# A nanobody against a Nitrososphaerota transcription elongation factor

A glutamate on a strand of the target stands out at this site, because it offers a binder both its side chain and its backbone for hydrogen bonding. Beside it, strand and helix residues form a largely aromatic patch. The target is a transcription elongation factor from Nitrososphaerota, and the binder is a nanobody (VHH). All structures and effects described here come from computation, not from experiment.

Target sequence: MGRKRRKVIKVTRRKLPKVFSCPQCGMASIRVLINSEEPSKVVCGSCGLTWEKANVSKRKEAIDLYNEFVDEFMSRRG

Starting nanobody: QVQLQESGGGLVQAGGSLRVSCAASGRTASRYSMAWFRQAPGKEREFLAAMDRFGDTEYGDSVRGRFTISRDYAKNSVDLQLDGLRPEDTAVYYCAATGGFLPSESEEEYYYWGQGTQVTVSS

Predicted structure:
């Protein structure tokens, strides 16, 4: 039974594998690496687009960091 | 690993020019937003100029029109041309980098810093 424990996730549904598209090249090759002691990173394995953010909580979800990355990428044109 | 090294500082007379360079490790100059700051003794660190990896730039009000930021892809560096120098431009000049996409005036946005290069402008 996939009910977990506790406390990391209140909803017991398993998340699907995270597949994130690159806003620059369109490929589904984004990797999100969350770290609280070094900059966290969002990197496209296909075109090499790299984004970093310092001081990200280890409790941050990959989707939330990905959304910040996309928002900032789109903002660069004003 | 991001490593930044400033060079090109020195002594110059008022009205003169100087070019400071920030050599960056690996592909840092093409993958990071880069900025120049300066700090004179007893003063707060001051934003001078930033350039994101897409070519967009930002300049501090005190240096707009006198300083020009540029990228040298052959040397993997981000340079700051200092023209019309004045004694009050005397300071340690620092290069900084961030993994964000936008140029920023806020020093808190920059995670990687060089050690600085001294620029001294005499009367």

Numbering runs sequentially along each chain and follows no antibody convention. The glutamate is target E52. In the starting model, binder Y32 in CDR1 and Y112 in CDR3 lie against it and hydrogen-bond to it, while binder G99 pairs with it backbone to backbone.

Binder F101 in CDR3 sits in the neighboring patch of target L49, W51, F69, E72 and F73. Around it, binder F54 and L102 rest on the helical residues, R53 bonds to the backbone of target T50, and Y111 covers target loop residues P39 and A54. Each round is compared with the baseline, the best design so far.

## Round 1: F54→W

With F54→W in CDR2, the modelled interaction gets stronger. The phenylalanine lies against target F73 and R76, and the tryptophan keeps both contacts while also reaching L49. Its larger ring system probably covers more of the hydrophobic patch. W54 goes into the baseline.

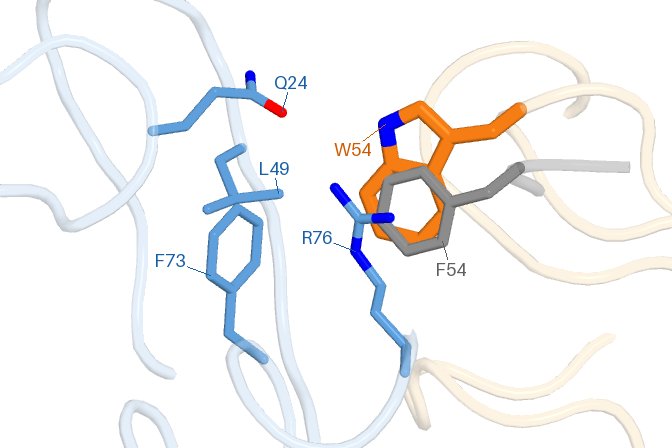
F54→W beside target Q24, L49, F73 and R76, with the old side chain in gray, the new one in orange and target residues in blue. Dashes in these pictures mark polar contacts in a single prediction; the discussion ignores those that don't recur across predictions.

## Round 2: Y32→M/G99→I/F101→L

The combination Y32→M/G99→I/F101→L scores far below the baseline. No reliable pose emerges, so we can reason only from the old contacts. Methionine lacks the hydroxyl that Y32 offers target E52, isoleucine adds a branched side chain where the backbones meet, and leucine has less surface for the aromatic patch. Any of these could contribute, and none is kept.

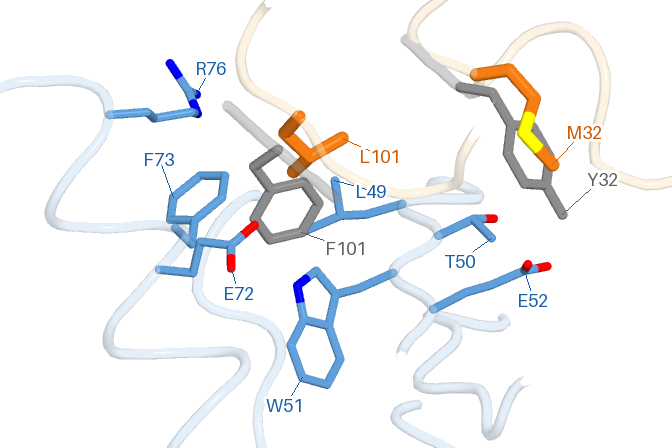
F101→L and Y32→M laid onto the baseline pose, near target L49, W51, E52, E72 and F73.

## Round 3: W54→Q/F101→K/Y112→K

Predicted binding is much weaker with W54→Q/F101→K/Y112→K, and the nanobody's placement becomes uncertain. The substitutions remove the rings that lie on the target's hydrophobic patch, along with a tyrosine bonded to target E52. Lysine at 101 would also bring a charge among mostly nonpolar side chains. That looks costly, though the individual effects cannot be separated.

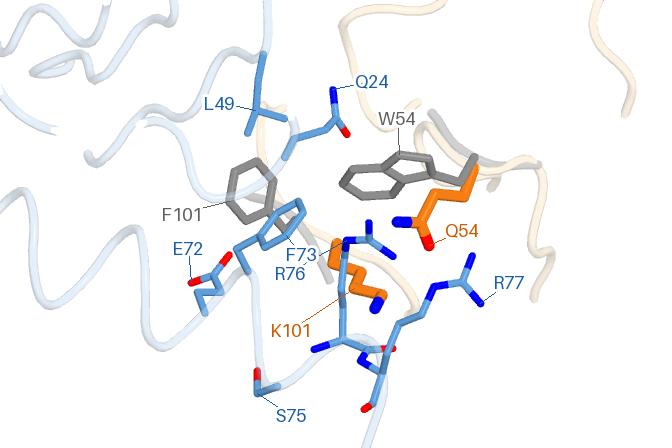
F101→K and W54→Q superimposed on the baseline pose, with target L49, E72, F73 and R76.

## Round 4: G99→Y

On its own, G99→Y is predicted to destabilize the complex severely. Glycine at this CDR3 position makes the backbone hydrogen bond to target E52, which requires the chains to approach closely. A tyrosine ring may not fit there, or the loop may need a conformation that favors glycine. Without a trustworthy pose for the variant, both explanations remain open.

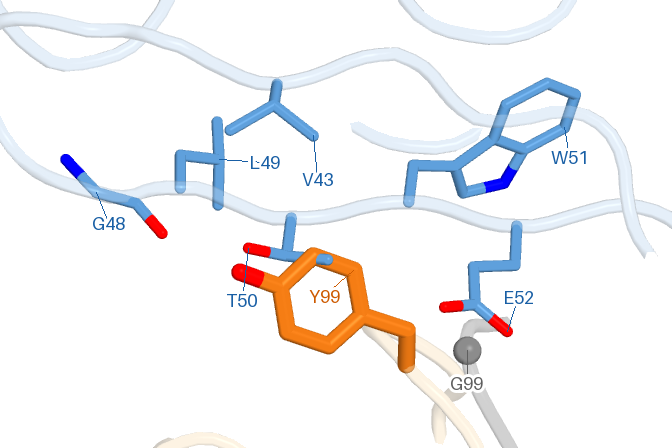
G99→Y laid onto the baseline pose, beside target V43, T50, W51 and E52.

## Round 5: G99→R

G99→R is computed to be strongly unfavorable, and it gives no dependable pose. Arginine could in principle pair with target E52, but any such attraction fails to make up for losing glycine. Since an aromatic and a flexible charged side chain fare alike, limited room or backbone geometry is the likelier problem. The baseline keeps G99.

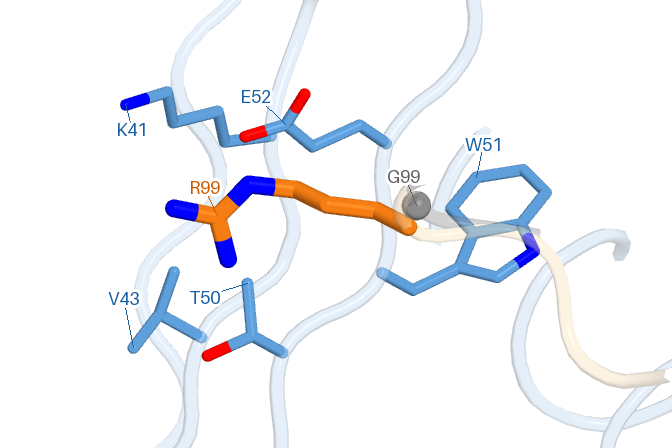
G99→R placed on the baseline pose, with target K41, V43, T50, W51 and E52.

## Round 6: W54→Q

The modelled interaction gets weaker with W54→Q. Glutamine gives up the packing against target L49, F73 and R76 and only grazes R77. Binder L102 picks up a contact with target S75, which does not compensate. Together with round 1, this suggests that position 54 benefits from a broad, flat ring, and the tryptophan stays.

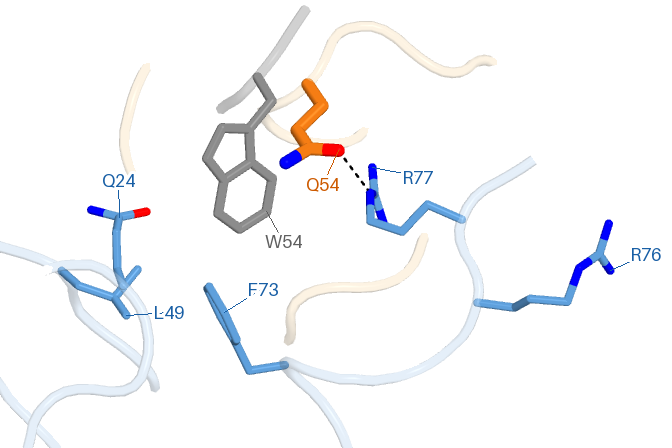
W54→Q among target Q24, L49, F73, R76 and R77.

## Round 7: R31→T

R31→T in CDR1 leaves predicted binding about the same. The arginine only brushes target G48 and T50, whereas threonine settles against T50. This small gain in packing apparently counts for little, and the baseline retains R31.

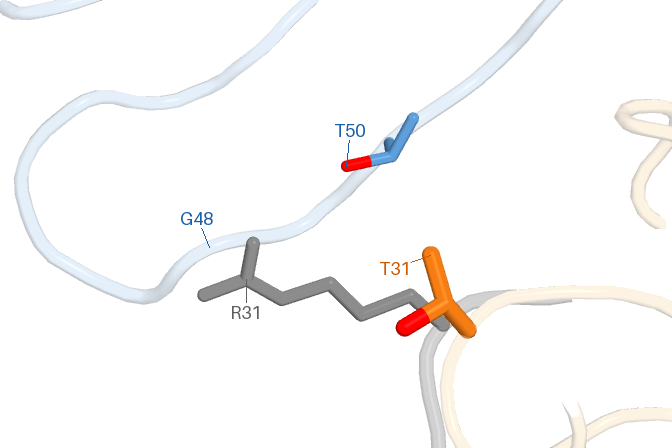
R31→T next to target G48 and T50.

## Round 8: W54→F/G100→N/Y111→A

Together, W54→F/G100→N/Y111→A make predicted binding far weaker, with no well-defined pose. The first substitution reverses round 1, but the starting design forms an interface with F54, so the others probably contribute. Asparagine may crowd a spot where binder G100 skims target W51, E52 and E72, and alanine removes the ring that covers target P39 and A54. Neither is tested alone.

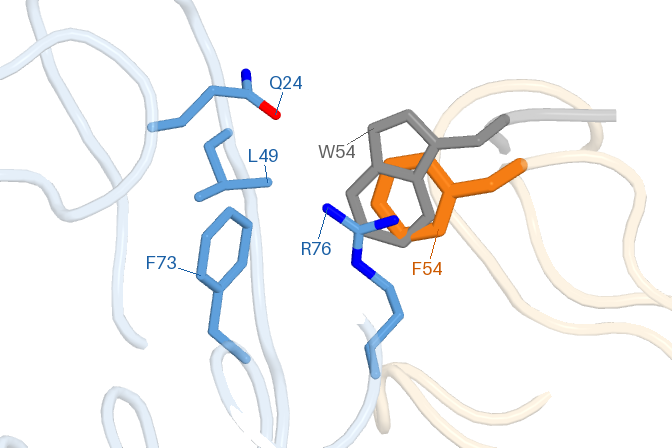
W54→F with target Q24, L49, F73 and R76.

## Round 9: R31→K/R53→L/F101→E

R31→K/R53→L/F101→E is predicted to destabilize the complex greatly, and the binder cannot be placed with confidence. Lysine at 31 is a conservative change, but leucine at 53 has no side-chain donor for the backbone of target T50. Glutamate at 101 would put a negative charge in the hydrophobic patch, close to target E72. Those two are the more plausible causes, although this round isolates neither.

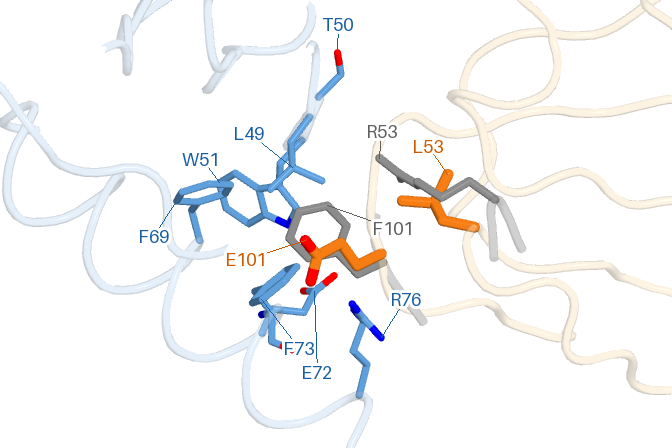
F101→E and R53→L overlaid on the baseline pose, near target L49, T50, W51, F69, E72 and F73.

## Round 10: L102→R

L102→R in CDR3 scores above the baseline and is carried forward. Leucine rests against target E72 and R76. Arginine keeps only the R76 contact, and the backbone of binder F101 loses its hydrogen bond to E72.

The contacts do not explain the gain. Arginine may suit these charged surroundings better than leucine does, but the model shows no salt bridge to E72.

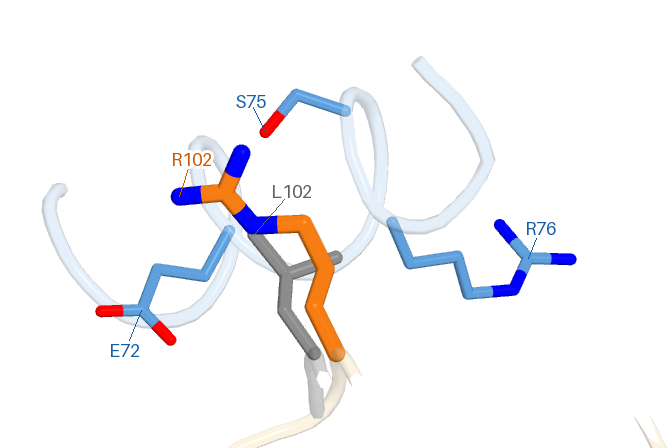
L102→R alongside target E72, S75 and R76.

## Round 11: S104→P

S104→P is computed to be roughly neutral. Neither residue at this CDR3 position holds a contact with the target, yet the interface shifts elsewhere. Binder F101 regains its backbone bond to target E72, while binder Y32 comes away from target T50, and binder W54 loses its packing on L49 and a hydrogen bond to Q24. These changes may offset one another, and the proline is not adopted.

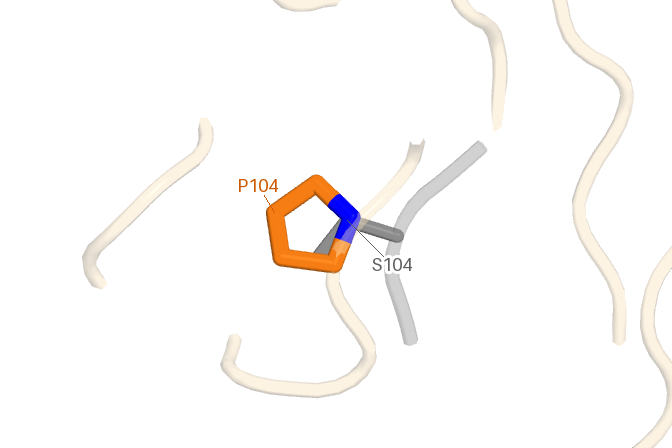
S104→P, with no target residue near enough to draw.

## Round 12: T98→S

With T98→S, the modelled interaction is essentially unchanged. The position directly precedes binder G99, but neither threonine nor serine engages the target steadily. Removing a methyl group here seems to matter little, and the baseline stands.

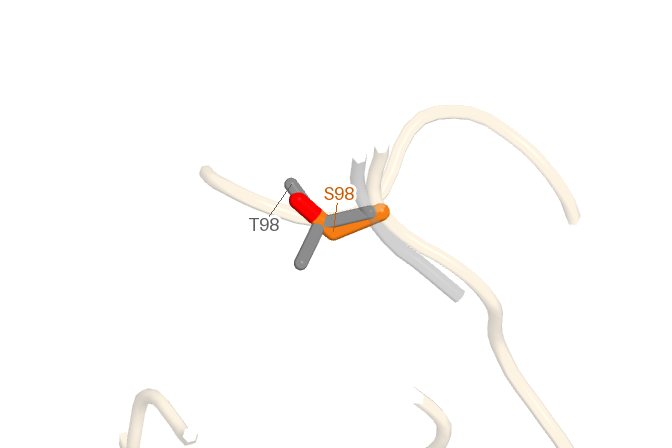
T98→S, with no target residue close enough to appear.

## Round 13: S33→V/T98→S/P103→I

S33→V/T98→S/P103→I is predicted to stabilize the complex, and all three substitutions enter the baseline. None of these positions makes a lasting target contact before or after, so the effect is presumably indirect, through the shape or flexibility of CDR1 and CDR3.

Target E72 recovers its hydrogen bond with the backbone of binder F101 and gains packing from R102. Against that, binder Y32 stops packing on target T50 and E52, W54 loses its bond to target Q24, and binder R27 comes near the like charge of target K41. A better seat on E72 might outweigh these costs. T98→S alone is neutral, which points toward the other substitutions or the combination, but no single one can take the credit.

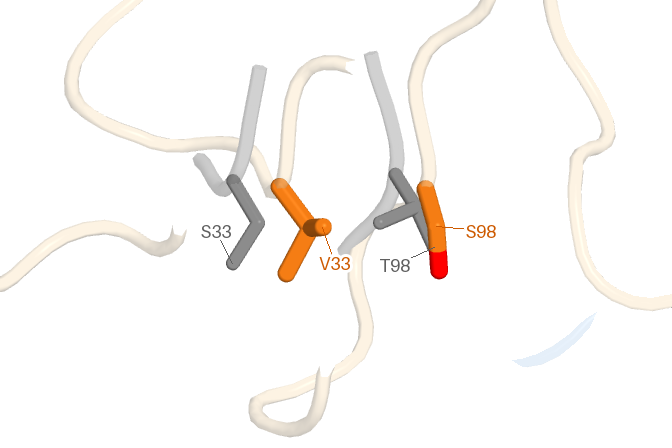
S33→V and T98→S, with no target residue within drawing distance.

## Round 14: S104→P

On the new baseline, S104→P makes predicted binding weaker. Position 104 still has no steady hold on the target, and no contact change accounts for the loss. Its neighbor is now I103 instead of P103, so proline's backbone restriction may act differently on the loop than in round 11. Serine stays.

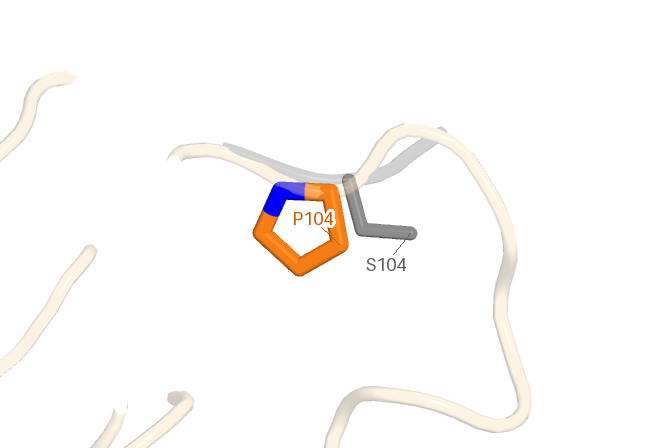
S104→P in close-up, with no target residue near enough to show.

## Round 15: E105→R

E105→R scores about level with the baseline and is not kept. Neither side chain makes a persistent target contact, which probably explains why a charge reversal is tolerated in this part of CDR3. A hydrogen bond appears between binder Q1 and target E38, without a clear benefit.

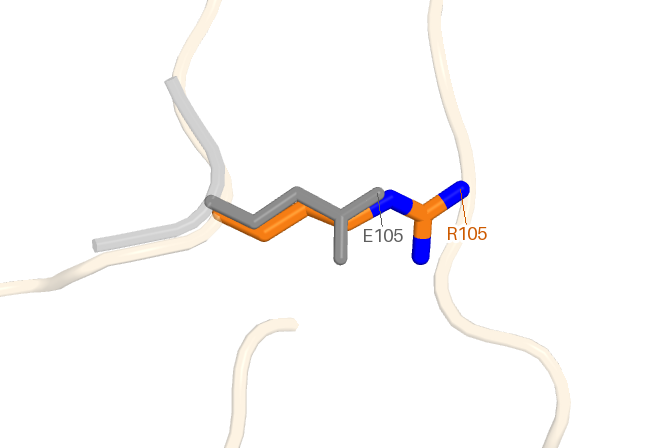
E105→R, with the target too distant to be drawn.

## Round 16: T28→S

Predicted binding hardly moves with T28→S. This CDR1 position has no stable contact with the target in either form, and the substitution preserves a small hydroxyl-bearing side chain. The baseline keeps threonine.

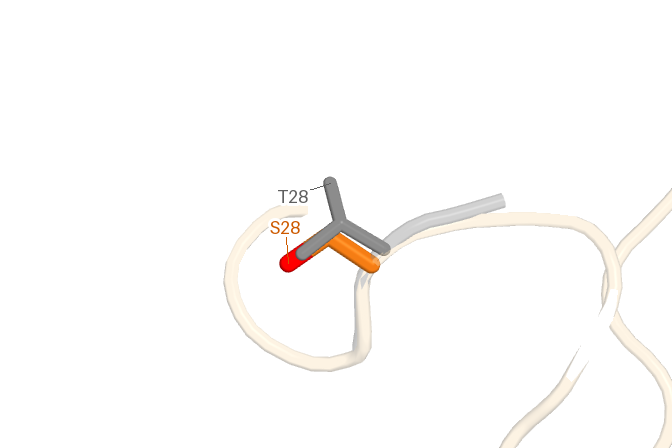
T28→S, with no target residue close enough to include.

## Round 17: R31→S

R31→S has no appreciable effect on the modelled interaction and is not adopted. In this baseline the arginine hydrogen-bonds to target T50. Serine makes only glancing contact there, while binder Y32 regains its packing on target E52. As with threonine in round 7, the long charged side chain appears dispensable.

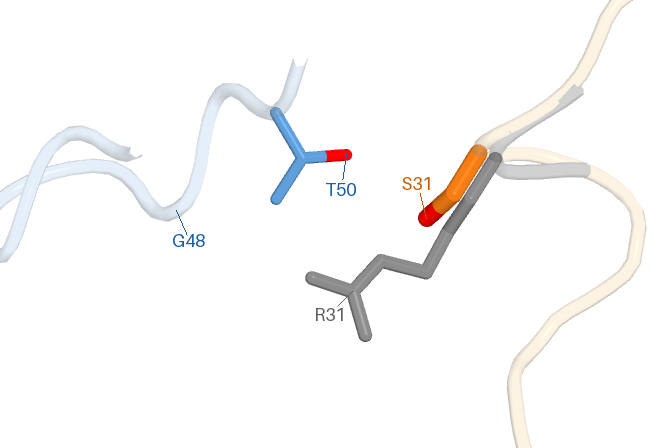
R31→S beside target G48 and T50.

## The final design

The best design is the one from round 13, which carries S33→V/F54→W/T98→S/L102→R/P103→I relative to the start. Its predicted binding is far stronger than that of the starting nanobody, and its interface is modelled with confidence.

Final sequence: QVQLQESGGGLVQAGGSLRVSCAASGRTASRYVMAWFRQAPGKEREFLAAMDRWGDTEYGDSVRGRFTISRDYAKNSVDLQLDGLRPEDTAVYYCAASGGFRISESEEEYYYWGQGTQVTVSS

The original hydrogen bonds to target E52 remain, and binder F101 still fills the aromatic patch. Binder W54 lies on target F73 and R76, although its earlier contact with L49 is no longer evident. Nearby, binder D56 forms a salt bridge with target R77.

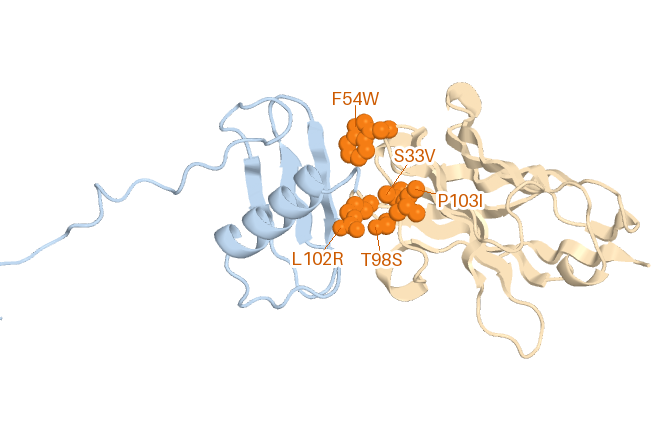
The whole final complex, with the target in pale blue, the binder in pale orange and the side chains that differ from the start as orange spheres.

## What this target wants from a binder

The predictions favor a binder that approaches the target's E52 strand closely and covers the adjacent hydrophobic patch with aromatic rings. The clearest evidence is for glycine at binder position 99, where both bulky replacements are very costly, and for tryptophan at 54, which scores above phenylalanine and glutamine. Arginine is preferred to leucine at 102, against target E72 and R76, for reasons the contacts leave unclear.

The favored models also keep phenylalanine at binder position 101, hydrogen-bonding tyrosines at 32 and 112, an arginine at 53 for the backbone of target T50, and a tyrosine at 111 over target P39 and A54. These are replaced only in combinations, all strongly unfavorable, so their individual importance is inferred from their contacts.

Binder positions 28, 31, 98 and 105 tolerate the substitutions tried. Residues away from the target can still matter, as the joint change at 33, 98 and 103 shows. The predictions argue against bulk at 99, a polar side chain in place of the ring at 54, proline at 104 in the final loop and, less directly, a charge at 101.